# Side-chain swaps in a minibinder for UPF0102 protein AUJ89_02515

The target is UPF0102 protein AUJ89_02515, or possibly one domain of it, from unclassified Candidatus Omnitrophota.

Target sequence: MAKTKEVGRWAECIAAHFLNIKGFKILSRNFNTRFGEIDIVAQGDGVIAFVEVRFRGKGSYLLPEETITYKKQQRIKTAASIYMNSFDLTDANVRFDVICVSKDKWFMLPNVRHIVDAF

Starting binder sequence: SIKEKFLKLIKKAKEAVKKLKSTSDKEYYSKEIKKHESKINKIGFENVDSDEIAQEYVGLLQEYEDIQ

Computed backbone of the complex, before any changes:
């Protein structure tokens, strides 16, 4: 049943809409480099936010999975540096956020947690 | 504006409900849309819990997409 790629795209779409309603401008989605990836780059709250999107499905137990490993954090930070340099944003204030999209039951609506300044 | 985006989505969702063939589906989604309208009216666009408003919007968006 779980098509990891399709669920990931859905979760990123939900997160992008969520951020947009909160007043963020979506600058990029799925920014990939050889050294790391960023799910969403968004501008708002006076910062450039580099956002990692996580999905938790039915039956998943929560908790440490909302935390990004140090190794993953470094990959995101490396990709963010590349992004800022590529778009001449090196003077911008940056922030690293996590959005967790969850769905406890298949018929229920998504629940979104925006963890501001997660790392 | 957030208000304009919400009103536009509500309008689209209501129009999609009218096109449903199943009476039970029409009743279900009509009730769900009304719940979203009631919640956002209680929250108000001026009481700035942007997470709460954004949560309601993505919920309504999912309802609309499920109707399609």
């Amino acid at each position: 049943m779980a098509k990891t790629k399709e669920v990931g795209r859905w979760a990123e779409c939900i997160a992008a809409h969520f951020l947009n309603i909160k007043g963020f401008k979506i600058l990029s989605r799925n920014f990939n480099t050889r050294f790391g990836e960023i799910d969403i780059v968004a501008q708002g709250d006076g910062v450039i936010a580099f956002v990692e999107v996580r999905f938790r499905g039915k039956g998943s137990y929560l908790l440490p999975e909302e935390t990004i490993t140090y190794k993953k954090q470094q990959r995101i930070k490396t990709a963010a540096s590349i992004y800022m340099n590529s778009f001449d944003l090196t003077d911008a204030n940056v922030r690293f956020d996590v959005i967790c999209v969850s769905k406890d039951k298949w018929f229920m609506l998504p629940n979104v947690r925006h963890i501001v300044d997660a790392f | 504006s957030i208000k304009e985006k919400f009103l536009k989505l509500i309008k689209k969702a209501k129009e999609a409900v009218k096109k449903l063939k199943s009476t039970s589906d029409k009743e279900y989604y009509s009730k769900e849309i009304k719940k979203h309208e009631s919640k956002i009216n209680k929250i108000g666009f001026e009481n700035v819990d942007s997470d709460e408003i954004a949560q309601e919007y993505v919920g309504l968006l999912q309802e609309y997409e499920d109707i399609q």

All structures and binding outcomes described here are computed, not measured.

## Gln55→Tyr and Val58→Leu

In the binder's third helix, Gln55 hydrogen-bonds to the target backbone at Pro110 and Val112, while Val58 rests against the target's Ile14, His17 and Phe18. The variant is predicted to lose much of its affinity. No reliable bound structure emerges. Tyrosine probably cannot reproduce the amide's bonds, and leucine may crowd the site. The starting design remains the parent sequence.

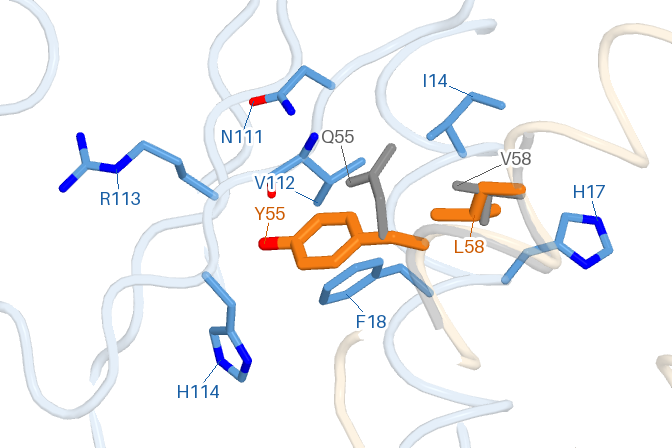
Val58→Leu and Gln55→Tyr overlaid on the parent pose near target Ile14, Phe18 and Val112, with old side chains gray, new ones orange and target residues blue. Throughout, dashed lines are the polar contacts of just the one model drawn; only those that persist from model to model count as bonds in the text.

## Gln55→Asp and Gly59→Phe

Binder Gln55 bonds to the target backbone, and Gly59, a turn further along, grazes target Leu109. These swaps greatly weaken predicted binding. The binder's placement becomes uncertain, perhaps because aspartate is shorter than glutamine and cannot donate a hydrogen bond, though the bulky phenylalanine may contribute.

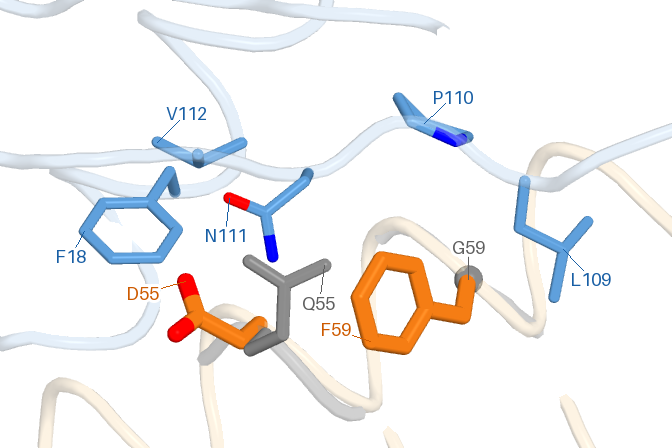
Gln55→Asp and Gly59→Phe overlaid on the parent pose near target Leu109, Pro110 and Val112.

## Lys5→Phe and Gln62→Met

Lys5, in the binder's first helix, hydrogen-bonds to target Asn20 and touches Ile21. Binder Gln62 hydrogen-bonds to target Trp10 and lies against it, Leu109 and Pro110. The swaps render the modelled binder far less sticky. No dependable pose is found, plausibly because both nonpolar replacements give up hydrogen bonding.

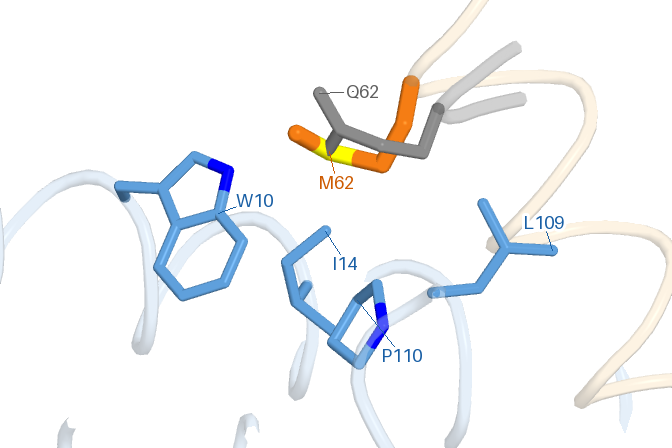
Gln62→Met beside target Trp10, Leu109 and Pro110.

## Ser50→Gln and Asp51→Ala

Ser50, in a binder loop, touches target Lys22. Its neighbour Asp51 forms a salt bridge with that lysine and contacts target Phe18. Versus the parent sequence, this variant is predicted to bind much more weakly. Its pose is unresolved. Losing the charge pair is a likely cause, although neither swap is tested alone.

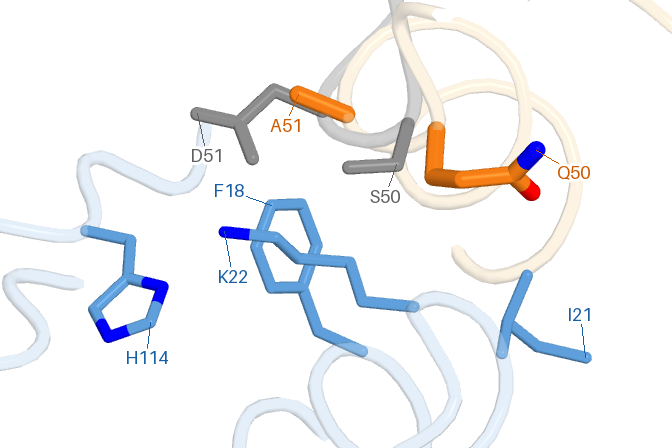
Asp51→Ala and Ser50→Gln near target Phe18 and Lys22.

## Lys5→Arg and Ser50→Asp

Binder Lys5 meets target Asn20 and Ile21, and Ser50 meets target Lys22. The variant is expected to associate less readily than the parent sequence. Arg5 retains the lysine's contacts and adds a hydrogen bond to the Asn20 backbone, but Asp50 scarcely reaches Lys22. Binder Asp51 and Ala54 also stop packing against target Lys22 and Ile21, respectively. That loosening may outweigh the added bond.

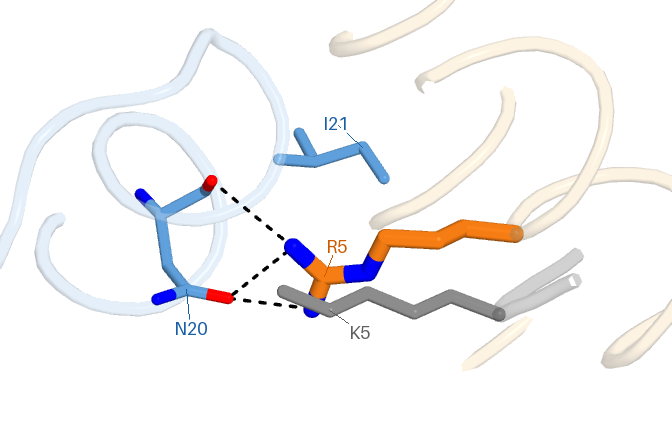
Lys5→Arg beside target Asn20 and Ile21.

## Ala54→Ile and Gln62→Val

Binder Ala54 sits against target Phe18 and Ile21, while Gln62 bonds to target Trp10. The swaps strongly destabilize the predicted complex. No convincing arrangement remains. Isoleucine may overfill a space suited to a methyl group, and valine lacks glutamine's reach and polarity.

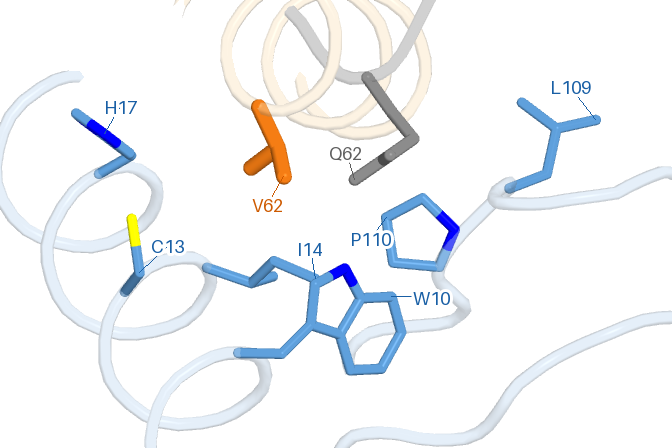
Gln62→Val near target Trp10, Leu109 and Pro110.

## Ala54→Ile and Glu63→Asp

Here the swap at binder Ala54, which contacts target Phe18 and Ile21, accompanies shortening of Glu63, which lies on target Leu109. Predicted affinity falls sharply. The pose is again uncertain, this time with Gln62 intact. This strengthens the suspicion of crowding at position 54 without clearing Asp63.

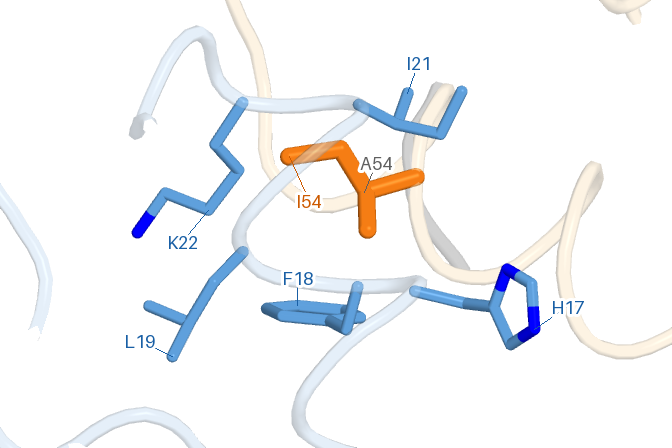
Ala54→Ile overlaid on the parent pose near target Phe18 and Ile21.

## Asp51→Pro and Gln55→Tyr

Binder Asp51 pairs with target Lys22, and Gln55 bonds to the target backbone at Pro110 and Val112. The computed effect is a severe weakening of binding. The binder cannot be placed with confidence, probably because proline removes the charge while tyrosine removes the amide.

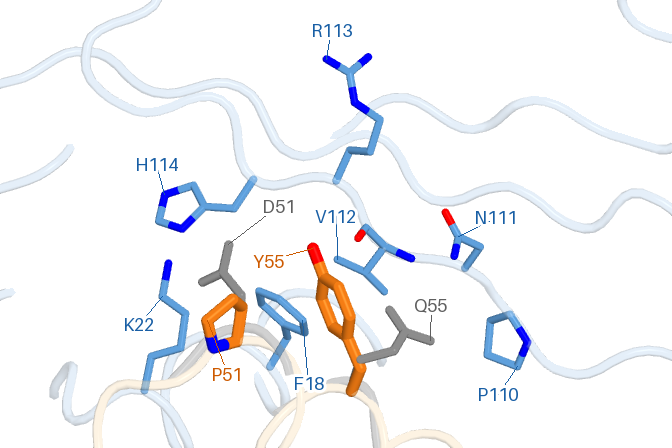
Gln55→Tyr and Asp51→Pro overlaid on the parent pose near target Lys22, Pro110 and Val112.

## Ser50→Asp and Gln62→Ile

Binder Ser50 touches target Lys22, and Gln62 contacts target Trp10, Leu109 and Pro110. These swaps leave the binder far less sticky in the prediction. No trustworthy pose results. Asp50 still allowed one when paired with Arg5, so suspicion falls mainly on isoleucine, which cannot hydrogen-bond to Trp10.

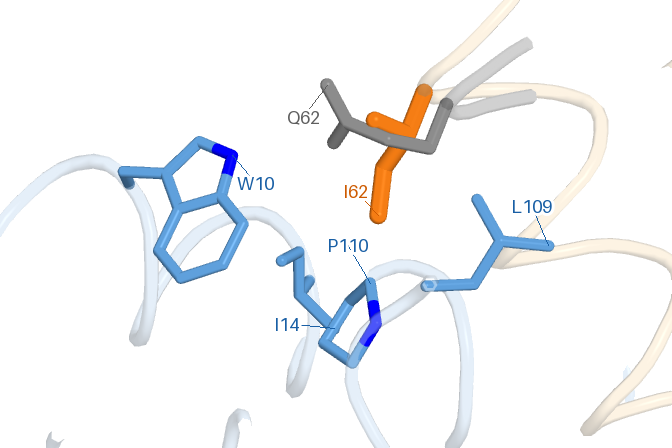
Gln62→Ile near target Trp10, Leu109 and Pro110.

## Lys5→Met and Ala54→Gln

Binder Lys5 bonds to target Asn20, while Ala54 nestles against target Phe18 and Ile21. Compared with the parent sequence, the variant is predicted to be a far weaker binder. Its contacts cannot be assigned reliably. Methionine lacks lysine's amino group, and glutamine, like isoleucine, may be too large for position 54.

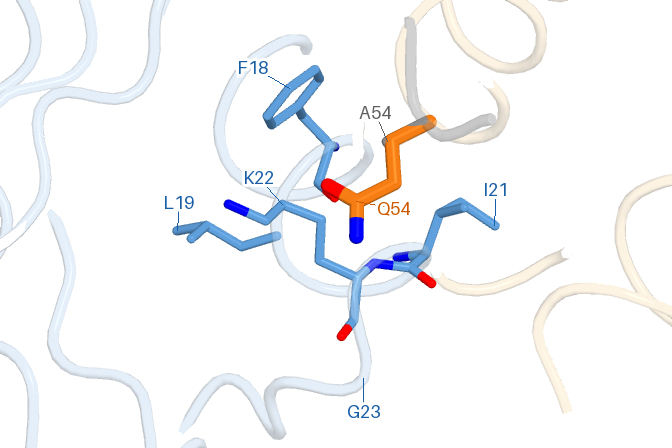
Ala54→Gln overlaid on the parent pose near target Phe18, Ile21 and Lys22.

## Tyr57→Leu and Val58→Ile

Binder Tyr57 leans on target Ile21, and Val58 on target Ile14, His17 and Phe18. The variant is expected to associate much less readily. Both replacements keep those contacts, and Ile58 also reaches Ile21. However, binder Lys5 and Gln62 lose their hydrogen bonds to target Asn20 and Trp10, and Ser50 leaves target Lys22. Even conservative swaps at the centre may shift the binder enough to disturb its edges.

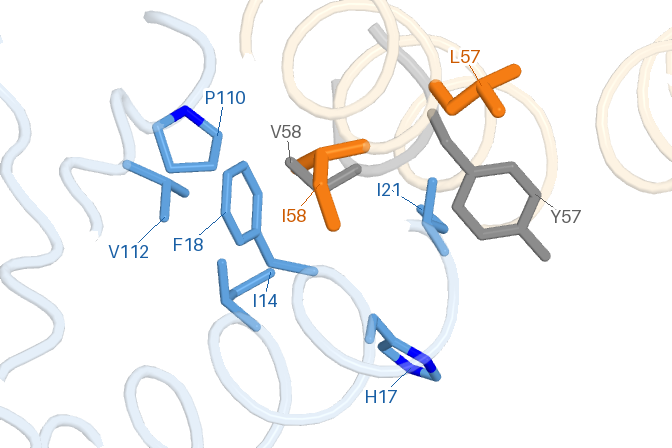
Val58→Ile and Tyr57→Leu near target Ile14, His17, Phe18 and Ile21.

## Gln55→Val and Gln62→Ala

These binder glutamines hydrogen-bond to the target, Gln55 to the backbone of Pro110 and Val112, and Gln62 to Trp10. Replacing them greatly destabilizes the modelled complex. No credible pose is obtained, consistent with short, nonpolar side chains being unable to supply those bonds.

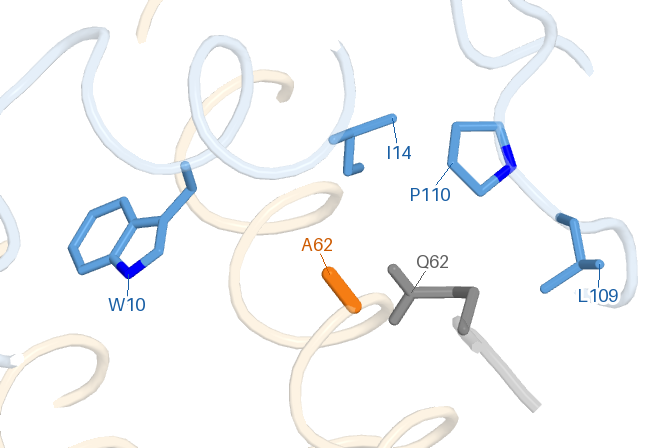
Gln62→Ala near target Trp10, Leu109 and Pro110.

## Ala54→Arg and Glu63→Met

Binder Ala54 contacts target Phe18 and Ile21, and Glu63 contacts target Leu109. The variant suffers a large loss of predicted affinity. Its binding mode is undetermined. Methionine should be chemically compatible with leucine, so the likelier problem is arginine, which brings bulk and charge to a snug hydrophobic site.

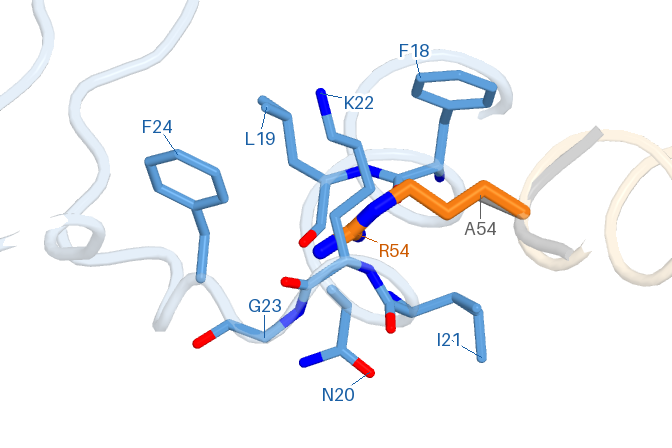
Ala54→Arg overlaid on the parent pose near target Phe18, Ile21 and Lys22.

## Gly59→Phe and Leu61→His

Binder Gly59 only brushes target Leu109, while Leu61 rests on target His17. Together the swaps weaken predicted binding. Phe59 now lies against Leu109 and His61 still meets His17, but binder Val58 trades target His17 for Val112. The new side chains may nudge the helix out of its preferred position, though their effects cannot be separated.

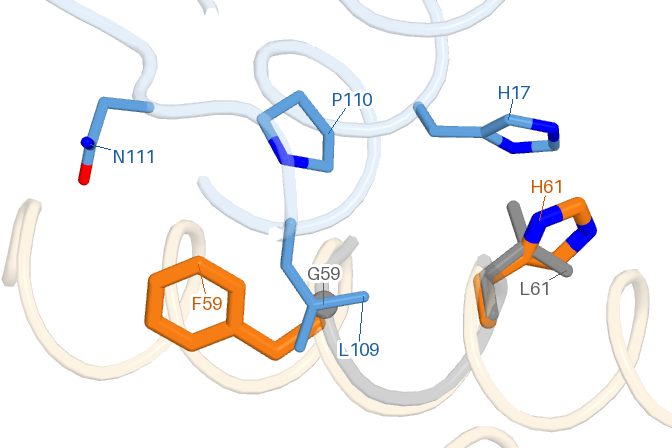
Gly59→Phe and Leu61→His near target His17 and Leu109.

## Ser50→Thr and Gly59→Asn

Binder Ser50 touches target Lys22, and Gly59 makes marginal contact with target Leu109. The swaps render the modelled binder stickier toward the target. Thr50 has little contact with Lys22, whereas Asn59 settles against Leu109. A modest side chain may fill this gap more comfortably than phenylalanine, though Thr50 could also contribute. Both swaps enter the parent sequence.

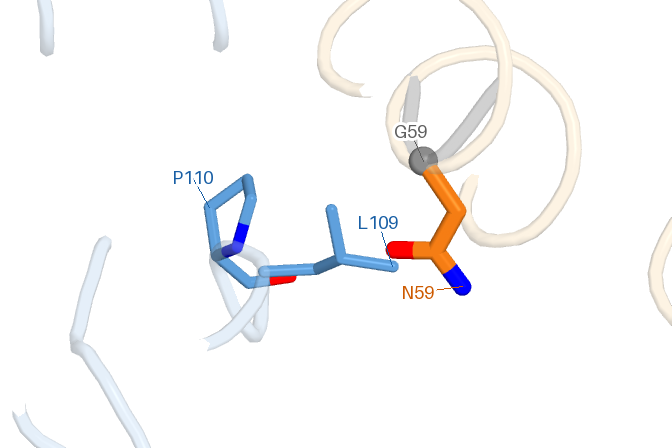
Gly59→Asn beside target Leu109 and Pro110.

## Ile53→Leu and Glu63→Leu

In the binder's third helix, Ile53 skims target Ile21 and Glu63 lies on target Leu109. Versus the new parent sequence, this variant is predicted to be the stronger binder. Leu53 and Leu63 have the same partners as before, so contacts alone do not explain the gain. Leucine may suit Leu109 better than a charged glutamate does, and it generally favors helices more than isoleucine. Both swaps are retained.

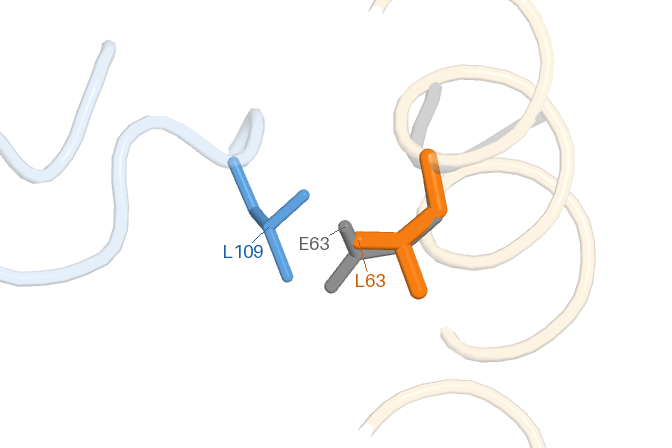
Glu63→Leu beside target Leu109.

## The resulting design

The best design combines Ser50→Thr, Ile53→Leu, Gly59→Asn and Glu63→Leu. Its interface is modelled with confidence, and its predicted binding is far better than that of the starting design.

Final binder sequence: SIKEKFLKLIKKAKEAVKKLKSTSDKEYYSKEIKKHESKINKIGFENVDTDELAQEYVNLLQLYEDIQ

The original hydrogen bonds and salt bridge persist. Binder Phe6 now also contacts target Ile21, His36 reaches target Leu109, and Tyr57 extends to target His17.

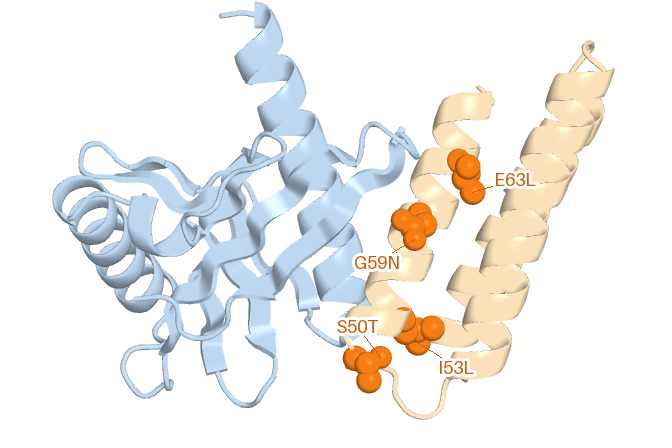
The final complex, with the target pale blue, the binder pale orange and side chains that differ from the start as orange spheres.

## What the target wants from a binder

The predictions favor a helix that covers the target's Ile14, His17, Phe18 and Ile21 with closely fitted side chains: a small Ala54, a compact Val58, and Tyr57 and Leu61 alongside. Polar binder residues anchor this patch, with Asp51 pairing with target Lys22, Gln55 bonding to the target backbone at Pro110 and Val112, Gln62 to target Trp10, and Lys5 to target Asn20.

The apparent room for improvement lies around target Leu109, where binder Asn59 and Leu63 are favored, in combination with Thr50 and Leu53. The predictions argue against enlarging positions 54 or 58, removing the charge at 51, replacing either anchoring glutamine, or making position 5 nonpolar. Because every variant carries paired swaps, these preferences for individual positions remain inferences.